A tryptophan, the only residue of the binding site that lies in a helix, marks this surface of 60S ribosomal protein L27. Loops and strands supply the rest, a mixture of hydrophobic, polar and basic side chains. The binder is an antibody Fv.

Target sequence: MVKFLKPNKAVVMLQGRFAGRKAVIIRSFDEGTRDRPYGHCLVAGISKYPSKVIRKDSAKKTAKKSRVKAFIKLVNYTHVMPTRYTLDVDLKEVVTPDVLVSKDKKVTAAKETKKRLEERFKSGKNRWFFSKLRF

Starting Fv: VH: QVQLVQSGAEVKKPGASVKVSCKASGYTFTSLPINWVRQATGQGLEWMGWIAPSIPLAGYAQKFQGRVTMTRNTSISTAYMELSSLRSEDTAVYYCARPLSPKYFYTLAYWGQGTTVTVSS VL: QSVLTQPPSVSAAPGQKVTISCSGSSSNIGDSSVSWYQQLPGTAPKLLIYDDNKRPSGIPDRFSGSKSGTSATLGITGLQTGDEADYYCGTPVDEIFFAIVFGGGTKLTVL

The predicted pose of the binder on its target:
Amino acid sequence: MVKFLKPNKAVVMLQGRFAGRKAVIIRSFDEGTRDRPYGHCLVAGISKYPSKVIRKDSAKKTAKKSRVKAFIKLVNYTHVMPTRYTLDVDLKEVVTPDVLVSKDKKVTAAKETKKRLEERFKSGKNRWFFSKLRF
Amino acid sequence: QVQLVQSGAEVKKPGASVKVSCKASGYTFTSLPINWVRQATGQGLEWMGWIAPSIPLAGYAQKFQGRVTMTRNTSISTAYMELSSLRSEDTAVYYCARPLSPKYFYTLAYWGQGTTVTVSS
Amino acid sequence: QSVLTQPPSVSAAPGQKVTISCSGSSSNIGDSSVSWYQQLPGTAPKLLIYDDNKRPSGIPDRFSGSKSGTSATLGITGLQTGDEADYYCGTPVDEIFFAIVFGGGTKLTVL
């Protein structure tokens, strides 16, 4: 079993529109599927990172800075680089392969993913995940 | 067939830098990182780091932080390792290596022939 | 010194069996897969075993690997003079992305 390409593993996107962005694996398909006969995974990631929050900020300003935009994607294993970090935000019921078939379902899943990621960011946990990778 | 061909032997003075190249063929260069491993005469293997082929993302062993830079040129399928502030203990054979597959990306299945770097006054 | 401990040398006669150990910790061997590498004199290392016990194409089945807890073992049966080489275990360790650690190496002499 692939230790580094399993659910809850944080990864960095290597190619495509979101190259350099951090994402978390929701489901892995080590043997592929009929439509994608190669190793791939379902990820949820950050397209727009939250801003740094300081203690002097008002509650309204803190909420604005804490906003996240999310993306959901099926990606080839060759297009991600796994990290040692995990992100245990419960997304498996919200982010499924079925949501990618319909634009309406994808938008709904992205909105819920955004909410859950914002809650995690506000908790102060997983700080590495919510920082833009600089390179 | 996968092949990694490295640049030739180098002789350097202490304090200088060396840049070793590793040209890849036989696979999609942007699909897997290149690792660098060195071996001093009569010694074991020492992992130095890796470079992603598609973005300028690298990871280095802590021992080499600040002295090593790993880069690539995707248009010619070539990875580079540069080691600065050379010392006599940097005398070694330097290997590039590619993982077996994305599933086993930490298992080094394909190795270059090695590049001998000698650091002497 | 290496994080992964191997005996510095082992020896056996042609046709015999030998084992080479690789001792680590819960943070490396205990948490991840082990690879084994053969290095013949004057050559680059060659992958011999991956994912604890799998052989790449072209590696004969007299080479085997196993793992128990924080230790891994390379087994070689039917020793041949051509097996005389250095043998290294390797495993990933947790970093931001990953790092690889190797054992110190074991010199196999075939008498």

All structures and changes in binding described here come from prediction, not measurement. Binder residues are labelled VH or VL, unlabelled residues belong to the target, and numbering is sequential along each chain. Each mutant is compared with the parent sequence, the best design up to that point.

## Mutant 1: VL Ile96Asp

VL Ile96Asp, in CDR-L3, is expected to be a weaker binder. The isoleucine lies against Tyr85 and Trp128 and shares a main-chain hydrogen bond with Arg84. Aspartate keeps that bond and adds a salt bridge to Arg84 and a hydrogen bond to Tyr85, but loses Trp128. The polar gains apparently do not repay the lost hydrophobic packing.

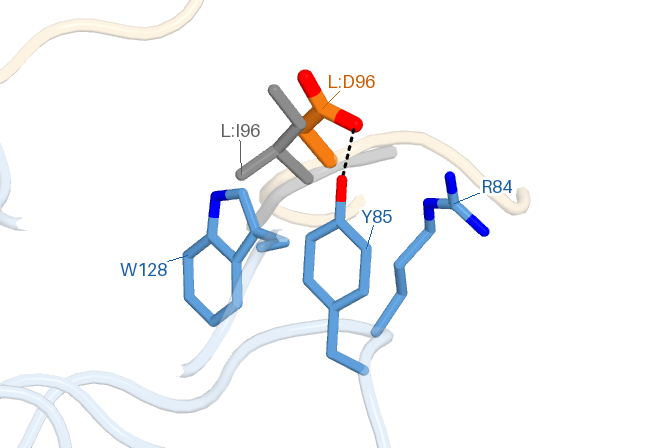
VL Ile96Asp beside Arg84, Tyr85 and Trp128, with the old side chain gray, the new one orange and target residues blue. In every panel, a dashed line is a polar contact in that particular model; the description keeps to bonds found in a majority of the models.

## Mutant 2: VH Tyr106Phe

VH Tyr106Phe leaves predicted binding essentially unchanged and is not adopted. Either ring at this CDR-H3 position meets Phe4. Phenylalanine also reaches Pro82, while VL Phe98 picks up Thr83 and Arg84. The hydroxyl seems dispensable.

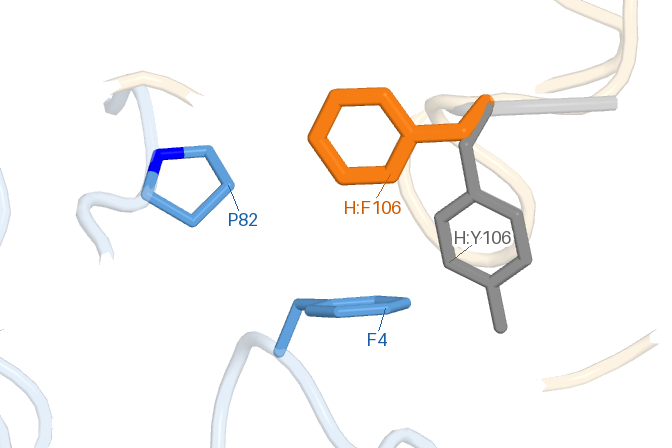
VH Tyr106Phe with Phe4 and Pro82.

## Mutant 3: VL Ile96Pro

VL Ile96Pro underperforms in silico. Proline preserves the packing against Tyr85 and Trp128, but the main-chain hydrogen bond to Arg84 disappears, as does the contact between VL Asp94 and Arg84. Proline has no amide hydrogen and restricts the backbone, which probably spoils this pairing.

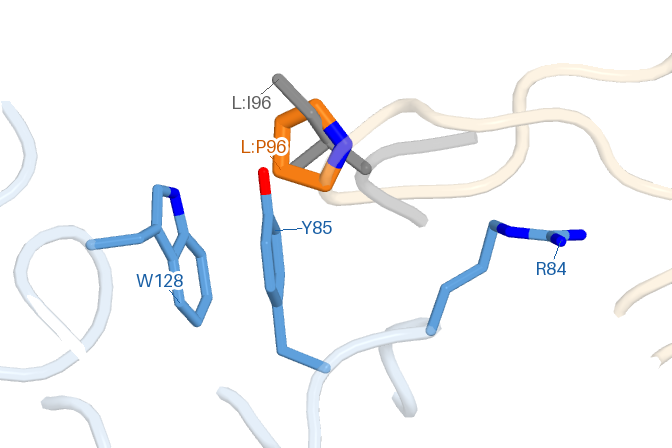
VL Ile96Pro with Arg84, Tyr85 and Trp128.

## Mutant 4: VL Ser32Arg

VL Ser32Arg is expected to hurt binding severely. The CDR-L1 serine rests against Lys3, whereas the mutant cannot be placed reliably on the target. Repulsion between arginine and lysine is plausible, though there are no dependable contacts to confirm it.

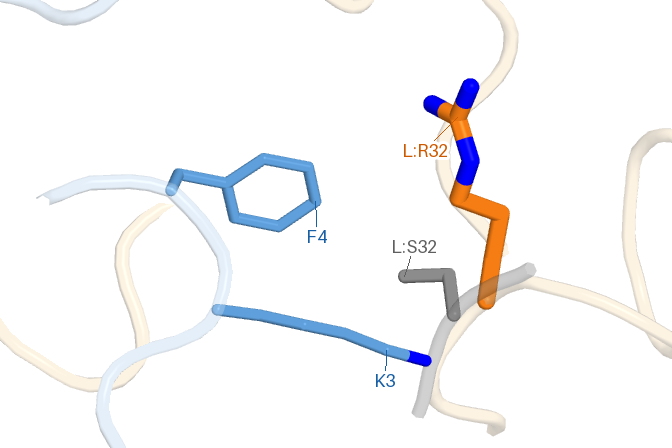
VL Ser32Arg with Lys3 and Phe4.

## Mutant 5: VH Ser31Asp

With VH Ser31Asp the modelled interface improves, and this mutant becomes the parent sequence. Serine and aspartate both touch Thr78 from CDR-H1, so the contacts do not explain the gain. An extra negative charge may suit so basic a target.

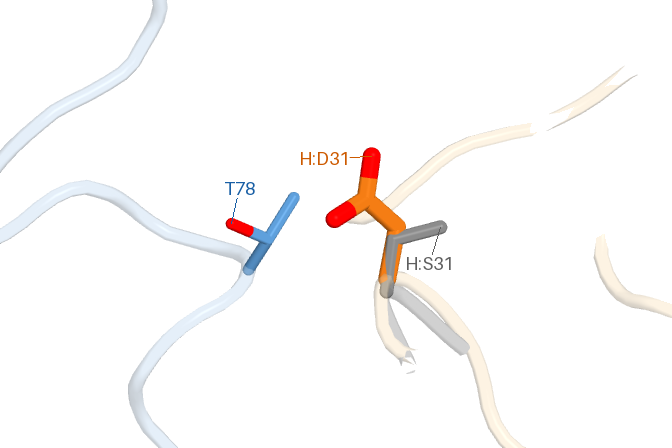
VH Ser31Asp beside Thr78.

## Mutant 6: VL Phe98Leu

The modelled interface deteriorates with VL Phe98Leu. The CDR-L3 phenylalanine has no persistent target contact, while leucine reaches Phe4 and the neighbouring VL Phe97 gains Leu133. These additions do not account for the decline; perhaps the ring supports the shape of the loop.

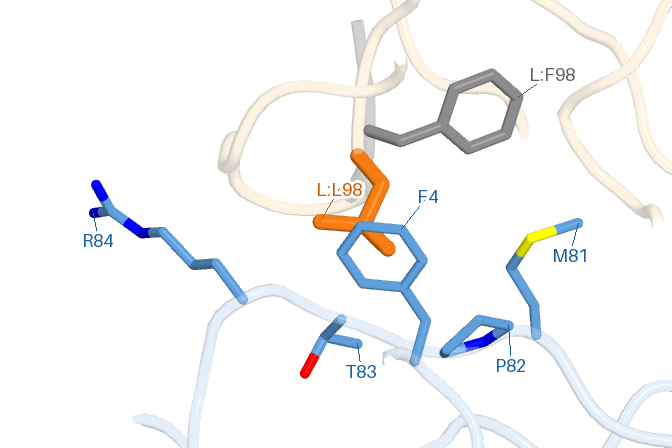
VL Phe98Leu with Phe4 and Met81 through Arg84.

## Mutant 7: VL Ser32Arg

Repeated in the parent sequence carrying VH Asp31, VL Ser32Arg is expected to be a much weaker binder. Arginine gives up the serine's contact with Lys3 and finds no lasting partner, and VL Asp31 loses a backbone hydrogen bond to that lysine. A long, positive side chain appears ill suited to this spot.

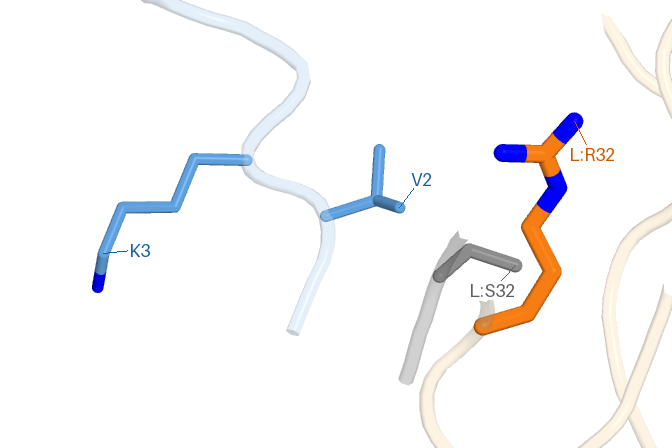
VL Ser32Arg with Val2 and Lys3.

## Mutant 8: VH Lys103Phe

In CDR-H3, VH Lys103Phe is expected to hurt. Lysine lies along Val2 and forms a salt bridge with Glu31. Phenylalanine retains Val2 and adds Tyr77, but the extra packing seems a poor exchange for the charge pair.

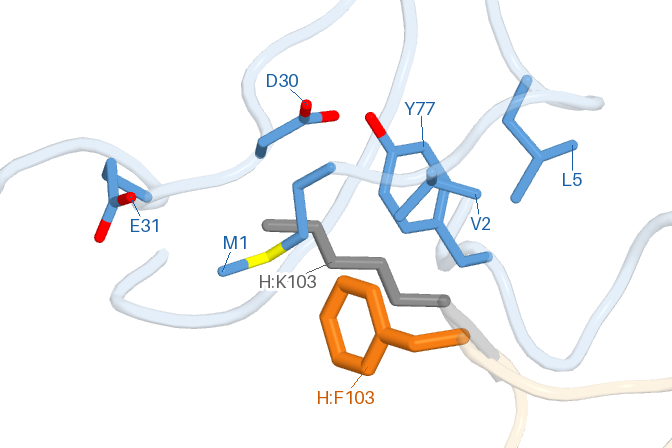
VH Lys103Phe with nearby residues including Val2, Glu31 and Tyr77.

## Mutant 9: VL Asp94Trp

VL Asp94Trp outperforms the parent sequence in silico and is carried forward. Aspartate at this CDR-L3 position touches only Arg84, whereas tryptophan spans Phe4, Pro82, Thr83 and Arg84. The broad indole probably helps by covering more nonpolar surface. Elsewhere, VH Ser54 gains Gln15, and VH Leu57 trades Leu133 for Met81.

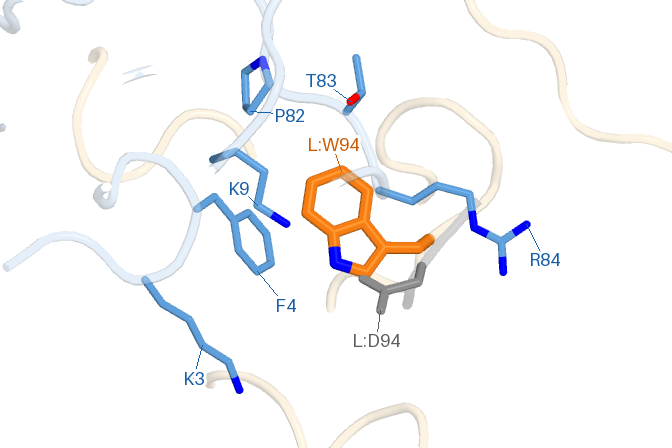
VL Asp94Trp with residues including Phe4, Pro82, Thr83 and Arg84.

## Mutant 10: VL Ile96Tyr

With VL Ile96Tyr the modelled interface deteriorates sharply. Tyrosine keeps the isoleucine's main-chain bond to Arg84 and its packing against Tyr85 and Trp128, and even hydrogen-bonds to Trp128. Only the contact of VH Leu57 with Met81 is lost, which hardly explains so large a decline. The larger ring may be difficult to accommodate.

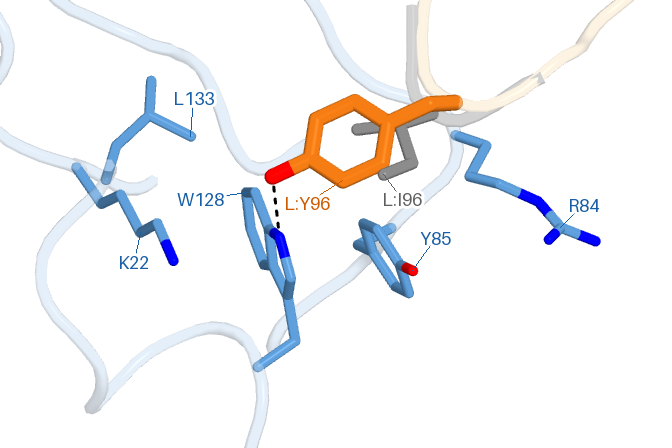
VL Ile96Tyr amid residues including Arg84, Tyr85 and Trp128.

## Mutant 11: VH Leu57Val

A weaker binder is expected from VH Leu57Val. In the parent sequence, this CDR-H2 leucine touches Val12, Met81 and Phe135. Valine retains only Phe135, and VH Ile55 loses its own contact with that ring. Valine is probably too short to span the patch.

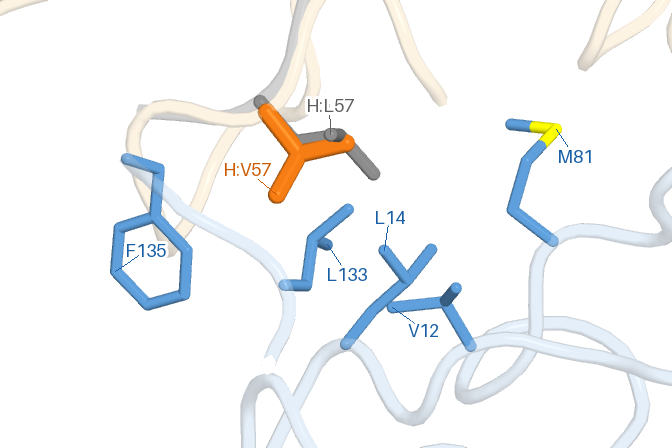
VH Leu57Val with residues including Val12, Met81 and Phe135.

## Mutant 12: VH Leu57Lys

VH Leu57Lys underperforms by a wide margin in silico. Lysine keeps Phe135 and hydrogen-bonds to the backbone of Arg134, but abandons Val12 and Met81. VH Ser54 also loses its packing against Gln15, and VL Phe98 its contact with Met81. Charge appears to cost more than shortening at this hydrophobic patch.

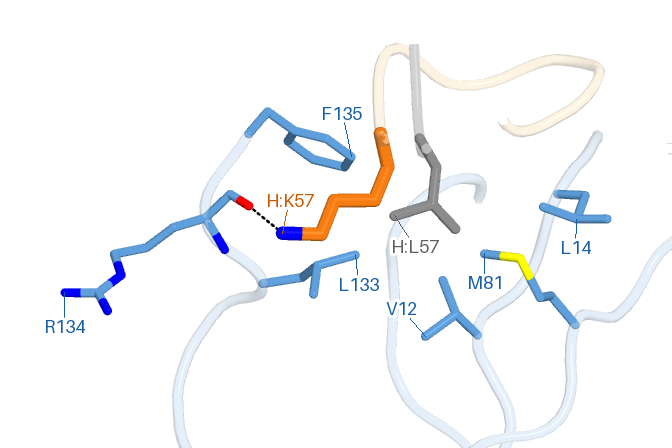
VH Leu57Lys with residues including Val12, Met81, Arg134 and Phe135.

## Mutant 13: VL Phe97Met

VL Phe97Met is expected to be a far weaker binder. The CDR-L3 phenylalanine sits against Val12, Met81 and Thr83; methionine meets Met81 and Leu133, and the Fv shifts on the target. VH Phe105 and VL Pro92 both lose Phe4, and VL Trp94 loses Pro82. The rigid ring may therefore help set the orientation of the whole binder.

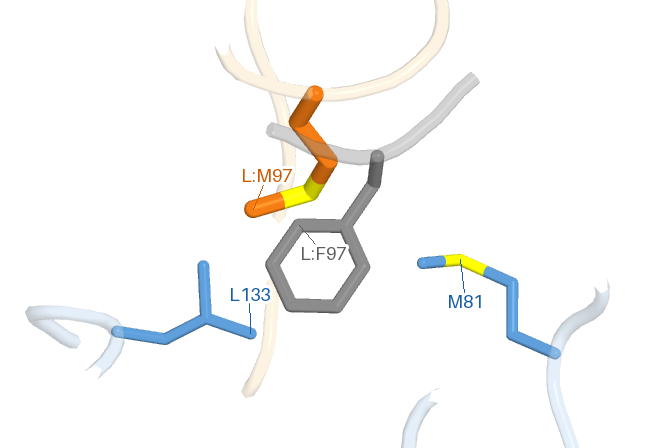
VL Phe97Met with Met81 and Leu133, the old binder superimposed on the new pose.

## Mutant 14: VL Trp94Ser

VL Trp94Ser underperforms in silico. In place of the tryptophan's broad packing, serine only grazes Lys3 and Arg84. VL Asp31 gains packing against Lys3, but VH Leu57 loses Met81 and VL Ile96 loses Tyr85. This supports the inference that the position benefits from a large side chain.

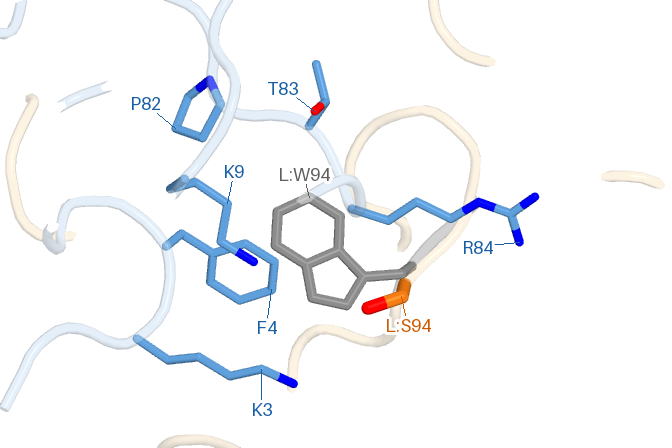
VL Trp94Ser with residues including Lys3, Phe4, Pro82 and Arg84.

## Mutant 15: VL Pro92Leu

VL Pro92Leu is expected to be a stronger binder and becomes the parent sequence. Both residues contact Phe4 from CDR-L3, and the only new feature, framework VL Lys67 approaching the like-charged Lys3, should be unfavorable. The contacts thus leave the gain unexplained, although leucine may fit the ring better or relax the loop.

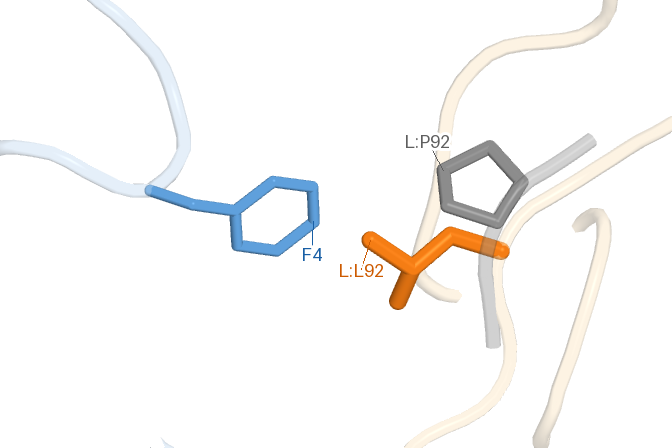
VL Pro92Leu beside Phe4.

## Mutant 16: VL Trp94Tyr

The substitution VL Trp94Tyr is expected to hurt. Tyrosine holds Phe4 and Arg84 but lets go of Pro82 and Thr83, while VH Leu57 gains Leu133. An aromatic ring alone seems insufficient without the breadth of the indole.

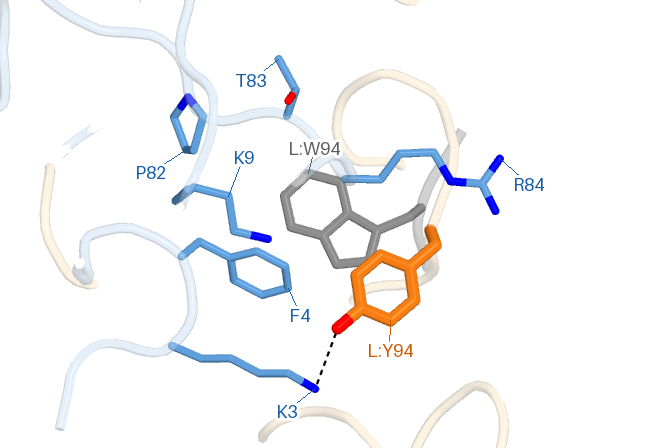
VL Trp94Tyr with residues including Phe4, Pro82, Thr83 and Arg84.

## The final design and its target

The best design combines VH Ser31Asp with VL Pro92Leu/Asp94Trp. It is expected to be a much stronger binder than the starting Fv, and its interface is modelled with confidence.

Final Fv: VH: QVQLVQSGAEVKKPGASVKVSCKASGYTFTDLPINWVRQATGQGLEWMGWIAPSIPLAGYAQKFQGRVTMTRNTSISTAYMELSSLRSEDTAVYYCARPLSPKYFYTLAYWGQGTTVTVSS VL: QSVLTQPPSVSAAPGQKVTISCSGSSSNIGDSSVSWYQQLPGTAPKLLIYDDNKRPSGIPDRFSGSKSGTSATLGITGLQTGDEADYYCGTLVWEIFFAIVFGGGTKLTVL

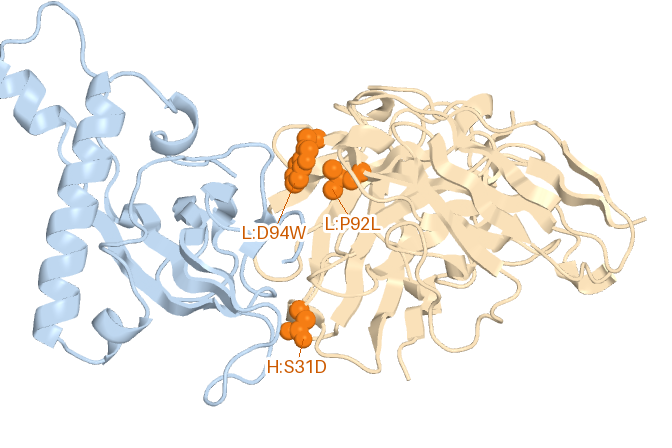
The final complex, with the target pale blue, the binder pale orange and the side chains that differ from the start as orange spheres.

The predictions favor hydrophobic coverage of Phe4 and the stretch from Met81 to Tyr85, largely by CDR-L3. That means tryptophan at VL 94, leucine at VL 92, and phenylalanine at VL 97 and VL 98. At VL 96 they favor isoleucine, which packs against Tyr85 and Trp128 while its backbone pairs with Arg84. VH Trp50 and VH Phe105 add aromatic contacts but remain untested, and VH 106 accepts tyrosine or phenylalanine.

Elsewhere, the predictions prefer aspartate at VH 31, lysine at VH 103 and the small serine at VL 32. Leucine is preferred at VH 57, although it has no persistent contact in the final model. They argue against arginine beside Lys3, a shorter or charged residue at VH 57, smaller side chains at VL 94, flexible methionine at VL 97, and aspartate, proline or tyrosine at VL 96. In these models, a new hydrogen bond does not compensate for replacing a well-fitted hydrophobic side chain.